The starting design is a 94-residue minibinder that lays three helices against its target, a PepSY domain-containing protein from Candidatus Lokiarchaeota. All structures and outcomes here are computed predictions, untested by experiment.

Starting design: QKKLVKLLPNKFVKKKIDQFKSEIPKAIQQGMSKEEILDLAGDFFIFIRRKVRRKLSNDEGVTSRDKSEVLNNIRKQKSTLKKIITKQYEKHAQ

Target: MNESLNSLFSRWNELNAQIAQDLGSFDFESIKKIRKEQKQIENSIYDEVLLKAPQDIKQILPEECGEMEMGYEMSKNKFYFVMEAPDQDEEGPMILDAITIDSSGNVELIKDFEPPE

Folding the sequences together gives this model.
């Protein structure tokens, strides 16, 4: 067990709550400071995704999480990275998939992902 | 009429973008670089999209087409805001 995943999820979620407050007031200096730490956490979690993902999932993942939409689902203790599904029709609906990782390091691909409450 | 299910998310997005735009001149005055503000705009739109997707996901009256239209509007507004930021920095370089 990588204890750092549980700690990383928790710290990410704390910082996410603070950013939500700061975006309400557009405190750009605070957001910049907090996002710097949060991005380091996101990169650390994504490194674990790349390390532990099954090969068929690894093949479709970018090397960096970049500007992916992300979140923490507390009820399932899972972190997720949202990406556009491959091979979408330009005229069809926008389909968003997610890569999830739980605190034990289990990585899954979820097609047509709906964000948790 | 189903237009209401799209109006509230689009109104929320517009409100947040207008607020962000109003803060750009202050950020420039305070010495933030174009790259720093563009990065913050990216983060801002990730946050907006997550909030909107959660709300749409909880609304059973919203079709997949409605969701796609709202999400495509967010993508378009992100591109527009980044152009506005770049243009404001070009004005300051003069």
């Amino acid at each position: 067990m990588n204890e750092s995943l549980n700690s990383l999820f928790s710290r990410w979620n704390e910082l996410n709550a603070q950013i939500a407050q700061d975006l309400g007031s557009f405190d750009f200096e605070s957001i910049k400071k907090i996002r710097k730490e949060q991005k380091q956490i996101e990169n650390s979690i994504y490194d674990e995704v790349l390390l532990k993902a099954p090969q068929d999932i690894k093949q479709i993942l970018p090397e960096e999480c970049g500007e992916m939409e992300m979140g923490y689902e507390m009820s399932k203790n899972k972190f997720y990275f949202v990406m556009e599904a491959p091979d979408q029709d330009e005229e069809g609906p926008m389909i968003l998939d997610a890569i999830t990782i739980d605190s034990s390091g289990n990585v899954e691909l979820i097609k047509d992902f709906e964000p948790p409450e | 009429q189903k237009k209401l299910v799209k109006l509230l998310p689009n109104k929320f997005v517009k409100k947040k973008i207008d607020q962000f735009k109003s803060e750009i001149p202050k950020a420039i005055q305070q010495g933030m670089s174009k790259e720093e503000i563009l990065d913050l705009a990216g983060d801002f739109f990730i946050f907006i999209r997550r909030k909107v997707r959660r709300k749409l996901s909880n609304d059973e009256g919203v079709t997949s087409r409605d969701k796609s239209e709202v999400l495509n509007n967010i993508r378009k507004q992100k591109s527009t805001l980044k152009k506005i930021i770049t243009k404001q920095y070009e004005k300051h370089a003069q």

The binder's first helix covers target Phe26 and Phe28. Its second extends this hydrophobic contact to target Ala20, Leu23 and Ile31, and pairs charges with target Lys32, Arg35, Lys39 and Glu69. Its third lies along target Pro93 and Met94 and reaches several glutamates. Every change below is made in the binder and compared with the reference, the best design so far.

Problem: Arginine 49 forms a salt bridge with target Glu69. What does changing it to serine do?

Solution: Predicted binding is weaker. The model cannot place this design reliably, so loss of the bridge is only a plausible explanation.

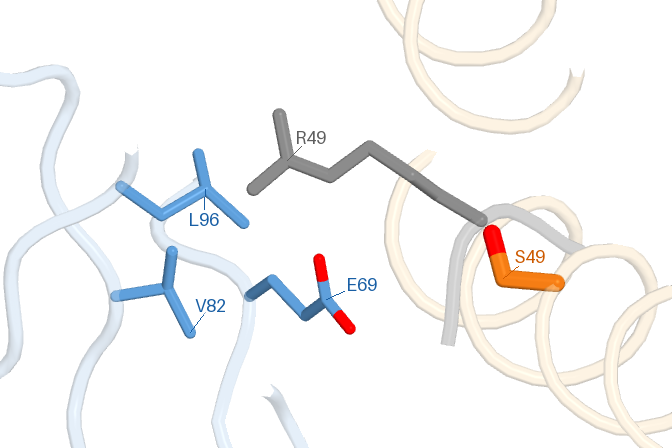
Arginine 49 to serine near target Glu69, with the old side chain gray, the new one orange and target residues blue. These views use one predicted model apiece and draw its polar contacts as dashes; the description keeps to bonds found in a majority of the models.

Problem: Arginine 53 pairs with target Glu69, touches Leu96 and Pro115, and hydrogen-bonds to the Phe113 backbone. What if it becomes leucine?

Solution: The design is far less likely to bind, by the model. Its placement is uncertain, but leucine's inability to make those polar contacts probably matters.

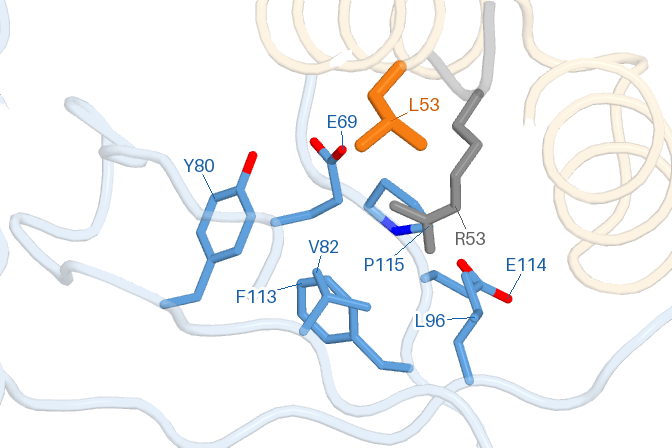
Arginine 53 to leucine near target Glu69, Leu96, Phe113 and Pro115.

Problem: How does aspartate 43 to glutamine fare, given the aspartate's salt bridge with target Arg35?

Solution: Predicted binding is stronger, and this design becomes the reference. Gln43 still rests against target Arg35, while binder Asp39 takes over the bridge. Binder Arg50 gains a hydrogen bond to target Tyr80, though binder Ile46 and Arg53 lose some contacts. The benefit may come from this wider rearrangement.

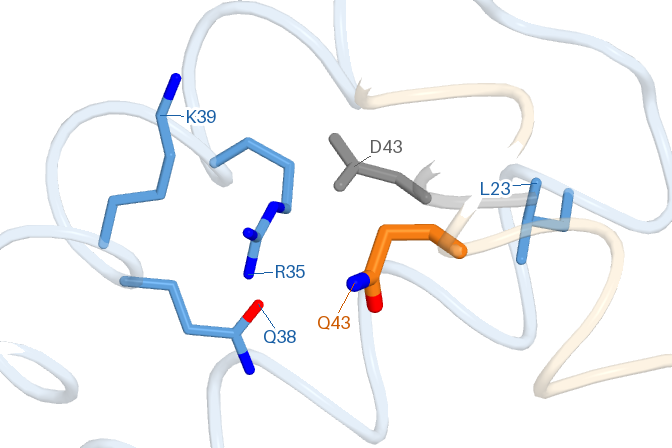
Aspartate 43 to glutamine near target Arg35 and Lys39.

Problem: Lysine 16 only grazes target Phe26. What follows from changing it to isoleucine?

Solution: Predicted binding weakens. Ile16 makes no lasting target contact, and binder Asn72 now meets target Met94. These contacts do not explain the decline.

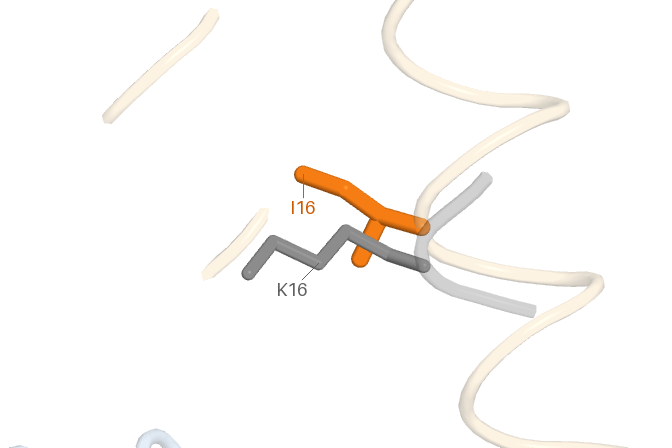
Lysine 16 to isoleucine, with no target residue near enough to draw.

Problem: Leucine 40 sits against target Phe28 and Ile31. What happens if it becomes lysine?

Solution: Predicted binding is much weaker. No dependable arrangement emerges, but burying a charge in this hydrophobic patch is probably costly.

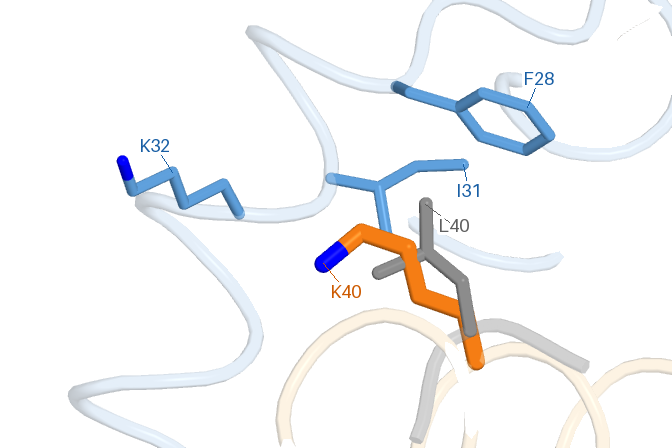
Leucine 40 to lysine near target Phe28, Ile31 and Lys32.

Problem: What comes of isoleucine 46 to lysine, at a position touching target Glu69?

Solution: The design is about as likely to bind, by the model, and the reference stands. Lys46 keeps that contact and hydrogen-bonds to target Asn16. Losses elsewhere, including binder Arg50's bond to the target Met70 backbone, may offset the gain.

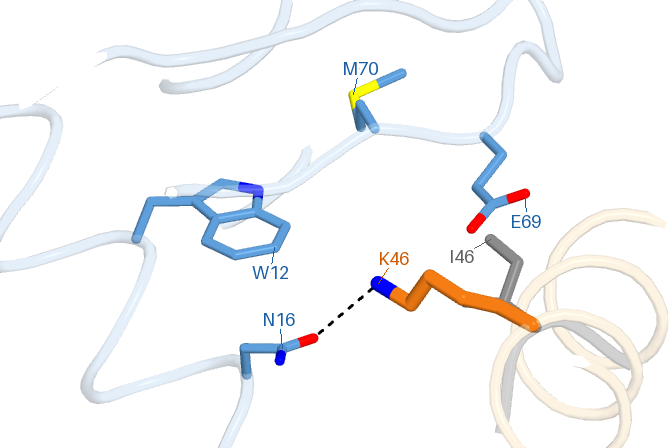
Isoleucine 46 to lysine near target Asn16 and Glu69.

Problem: Glutamate 36 lies along target Lys32 and forms a salt bridge with it. What if it becomes glutamine?

Solution: Predicted binding hardly moves, and the change is not kept. Gln36 stays against target Lys32 without the bridge, and binder Lys26 reaches target Phe28. The charge appears dispensable.

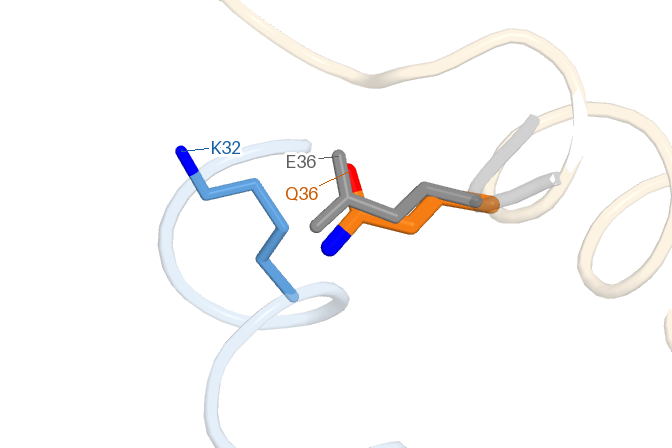
Glutamate 36 to glutamine beside target Lys32.

Problem: Aspartate 39 pairs with target Arg35 and touches target Lys39. How does changing it to glycine turn out?

Solution: The model rates the design less likely to bind. Gly39 holds neither contact, although binder Lys26 gains contacts with target Phe26 and Phe28. The lost charge pair and glycine's tendency to loosen helices could both contribute.

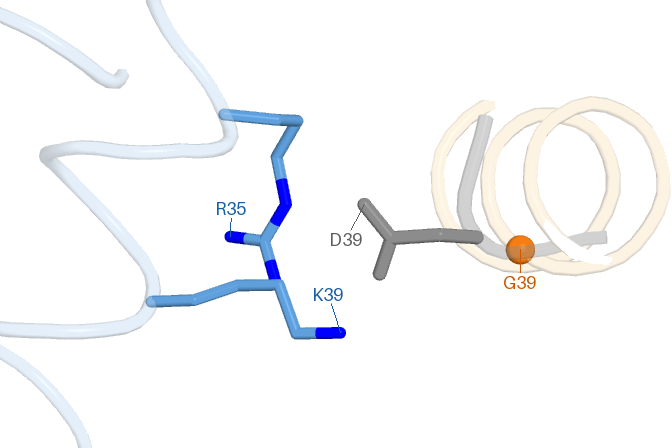
Aspartate 39 to glycine near target Arg35 and Lys39.

Problem: What about glutamate 36 to tryptophan, replacing the partner of target Lys32 with a large aromatic group?

Solution: Predicted binding is weaker. Trp36 touches both Lys32 and Arg35 of the target but forms no salt bridge. Since neutral glutamine is tolerated, the ring's bulk or low polarity is the likelier problem.

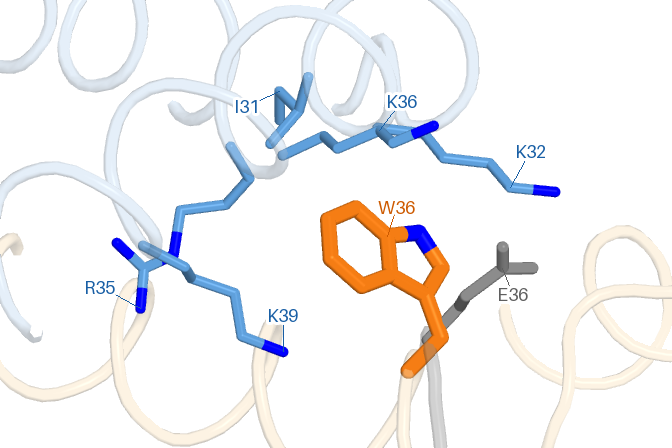
Glutamate 36 to tryptophan near target Lys32 and Arg35.

Problem: And glutamate 36 to glycine, which removes the side chain facing target Lys32?

Solution: This design is less likely to bind, by the model. Gly36 has no stable target contact. Binder Arg53 switches from target Glu69 to Glu114, and binder Arg50 releases the target Met70 backbone, suggesting that glycine unsettles the second helix.

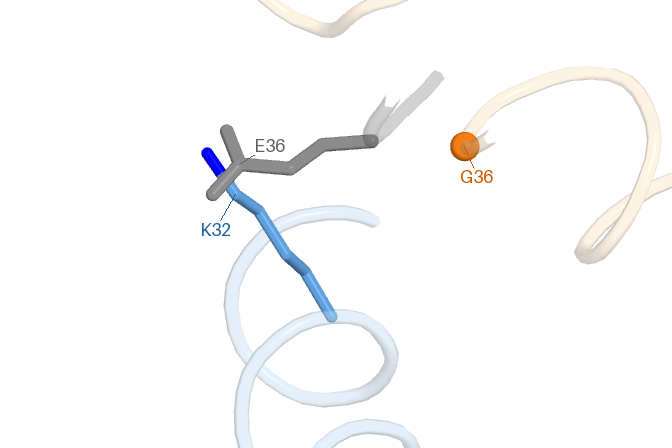
Glutamate 36 to glycine beside target Lys32.

Problem: Arginine 50 hydrogen-bonds to the target's Tyr80 and Met70 backbone. What does changing it to glutamine do?

Solution: Weaker binding is predicted. Gln50 merely brushes target Pro116, probably because it is too short to reach arginine's partners.

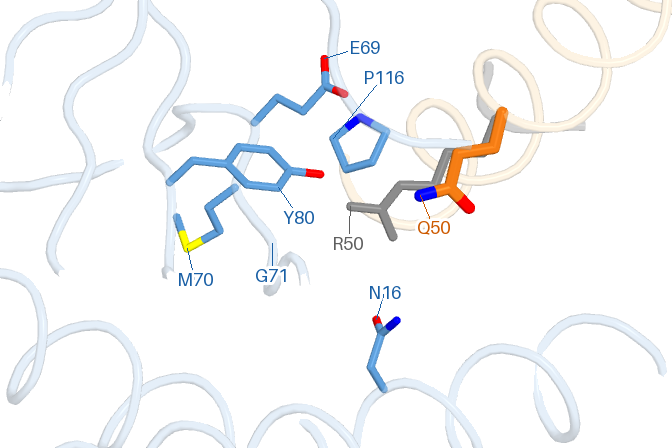
Arginine 50 to glutamine near target Met70, Tyr80 and Pro116.

Problem: Arginine 65 has no persistent contact with the target. What if it becomes asparagine?

Solution: Predicted binding is essentially unchanged, so the reference stays. Asn65 also fails to engage the target, suggesting that this position contributes little.

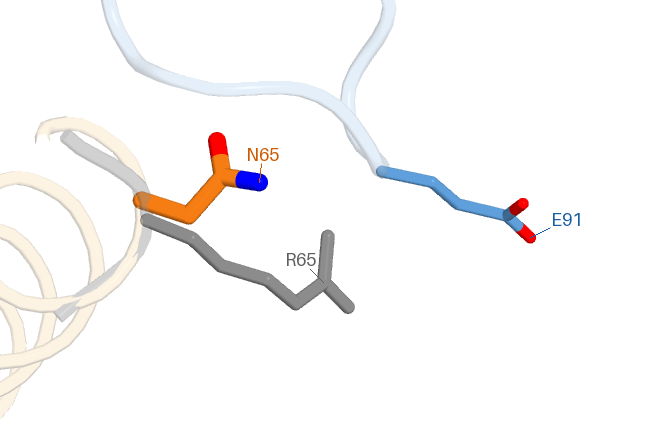
Arginine 65 to asparagine near target Glu91.

Problem: How does glutamine 30 to leucine fare, where the glutamine just reaches target Glu29?

Solution: The model finds binding about equally likely, and the change is set aside. Leu30 and binder Lys26 both settle against target Phe28. That ring is already well covered, so further contact may add little.

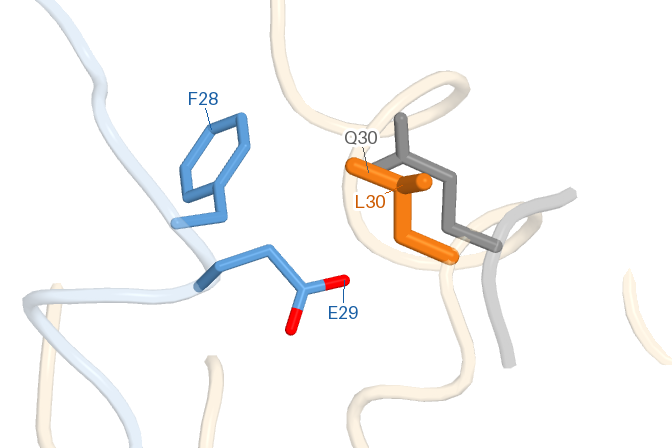
Glutamine 30 to leucine near target Phe28 and Glu29.

Problem: Asparagine 72 makes glancing contact with target Met94. What happens when it becomes arginine?

Solution: The design is more likely to bind, by the model, and becomes the reference, with Gln43 retained. Arg72 lies against target Met94 and hydrogen-bonds to the backbone of target Gly92 and Pro93. Its length probably lets it cover the methionine while its tip reaches the loop's carbonyls.

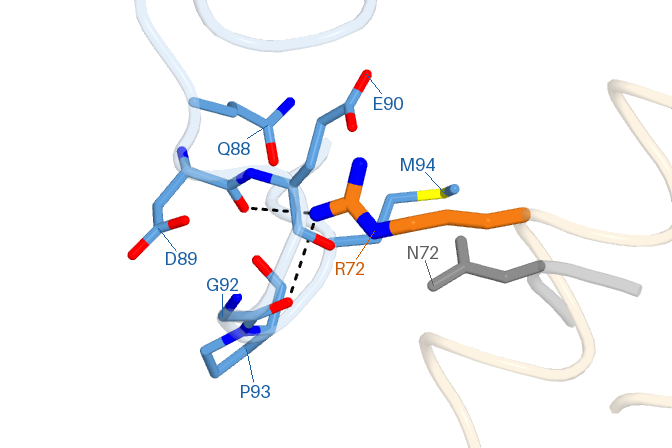
Asparagine 72 to arginine near target Gly92, Pro93 and Met94.

Problem: Methionine 32, in a binder loop, touches target Phe28 and Lys32. What does changing it to arginine do?

Solution: Predicted binding is far weaker. Arg32 still meets target Phe28 and forms a salt bridge with target Glu29, but binder Ala27 loses contact with the ring. The bridge apparently cannot repay the disturbance to the hydrophobic patch, nor can another gained between binder Arg54 and target Glu117.

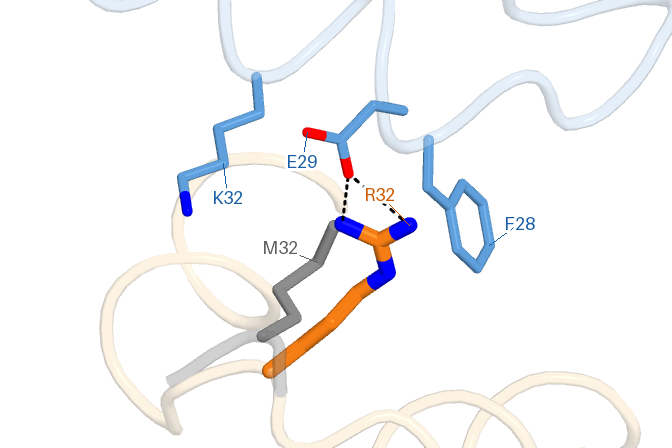
Methionine 32 to arginine near target Phe28, Glu29 and Lys32.

Problem: Glutamine 43 rests against target Arg35. What if it is shortened to asparagine?

Solution: Binding becomes less likely, by the model. Asn43 keeps that contact, but among other shifts, binder Phe20 leaves target Phe28 and binder Met32 leaves target Lys32. Both aspartate and asparagine trail glutamine, which suggests that length matters here.

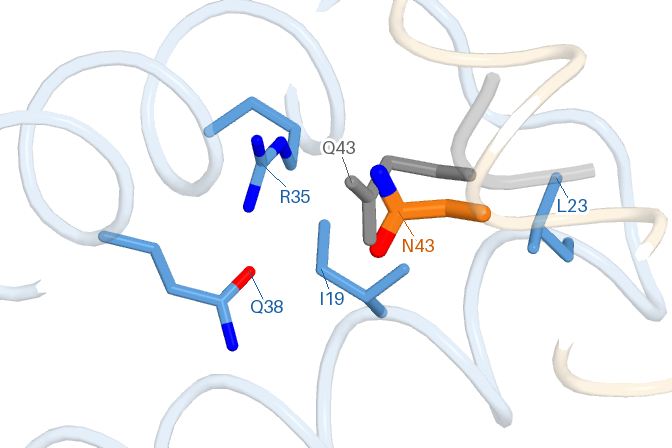
Glutamine 43 to asparagine near target Leu23 and Arg35.

Problem: What follows from leucine 40 to isoleucine, at the position facing target Phe28 and Ile31?

Solution: Predicted binding strengthens, and Ile40 joins Gln43 and Arg72 in the reference. It touches the same target residues, so the contacts alone give no explanation. Its different branching may fit the patch more closely.

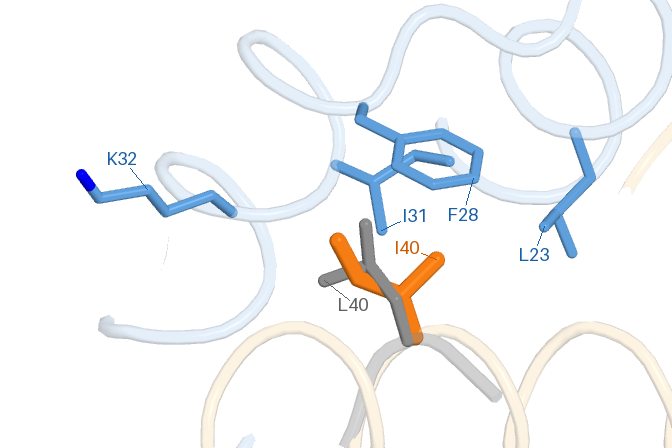
Leucine 40 to isoleucine near target Phe28 and Ile31.

Problem: Lysine 78 forms a salt bridge with target Glu67. How does changing it to histidine turn out?

Solution: Predicted binding stays about level, and the reference keeps lysine. His78 makes no regular target contact. The bridge may be expendable because binder Lys82 can pair with the same glutamate.

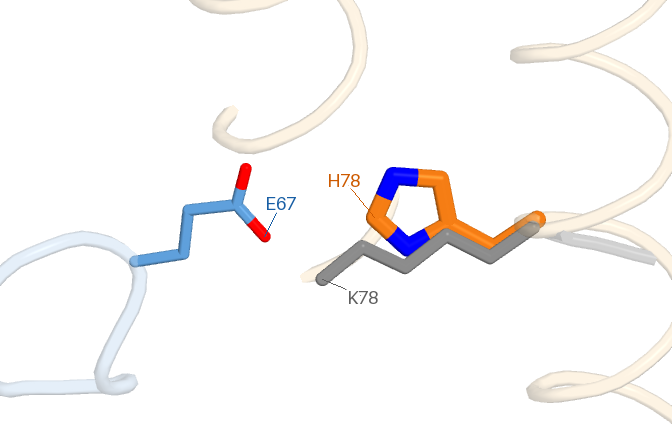
Lysine 78 to histidine beside target Glu67.

Problem: Phenylalanine 20 nestles against target Phe26 and Phe28. What if it becomes glutamate?

Solution: By the model, the design is much less likely to bind. Glu20 only skims the rings, and binder Met32 loses contact with target Lys32. A charged group is presumably a poor substitute in this aromatic cluster.

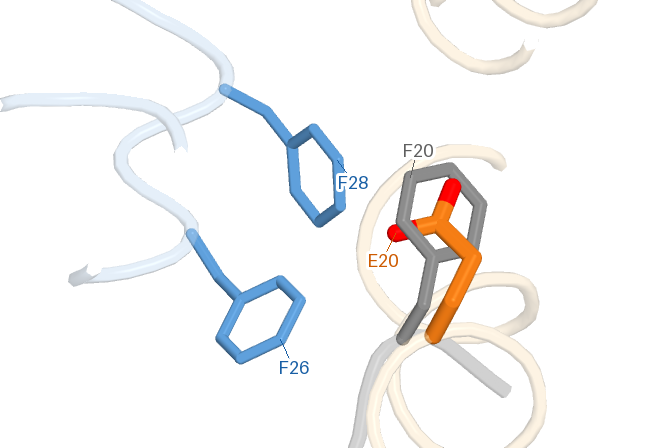
Phenylalanine 20 to glutamate near target Phe26 and Phe28.

The best design combines aspartate 43 to glutamine, asparagine 72 to arginine and leucine 40 to isoleucine. Its predicted binding is far stronger than the starting design's, and its interface is modelled with confidence.

Final design: QKKLVKLLPNKFVKKKIDQFKSEIPKAIQQGMSKEEILDIAGQFFIFIRRKVRRKLSNDEGVTSRDKSEVLRNIRKQKSTLKKIITKQYEKHAQ

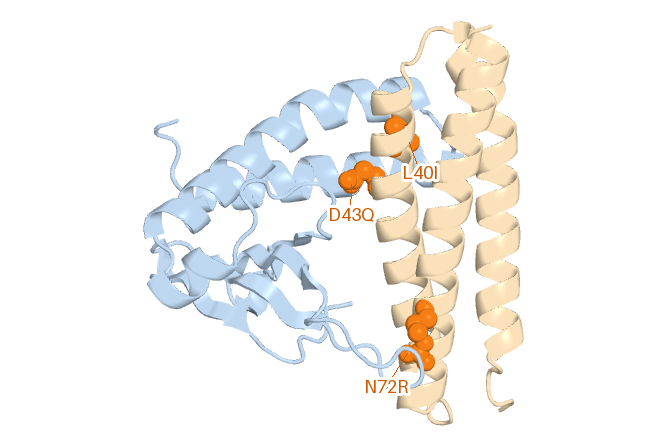
The final complex, with the target pale blue, the binder pale orange and the changed side chains as orange spheres.

The predictions favor a binder that keeps hydrophobic side chains around target Phe26, Phe28 and Ile31: phenylalanine at binder position 20, methionine at 32 and isoleucine at 40. The charged replacement tried at each sharply weakens predicted binding. Binder Phe44 and Phe47 continue this surface over target Leu23, though neither is varied.

Around the polar surfaces, the model prefers side chains with reach. It favors arginine at binder positions 49, 50 and especially 53, facing the target's Glu69 region, and at 72, along the target loop bearing Met94. Opposite target Lys32, Arg35 and Lys39, it favors glutamate or glutamine at binder position 36, aspartate at 39 and glutamine at 43.

The changes to avoid in the binder, on these predictions, are charge in the hydrophobic patch, glycine at 36 or 39, tryptophan at 36, isoleucine at 16, and shortening Gln43 or the arginines just named. An added contact, as at binder position 30 or 46, does not by itself make predicted binding stronger.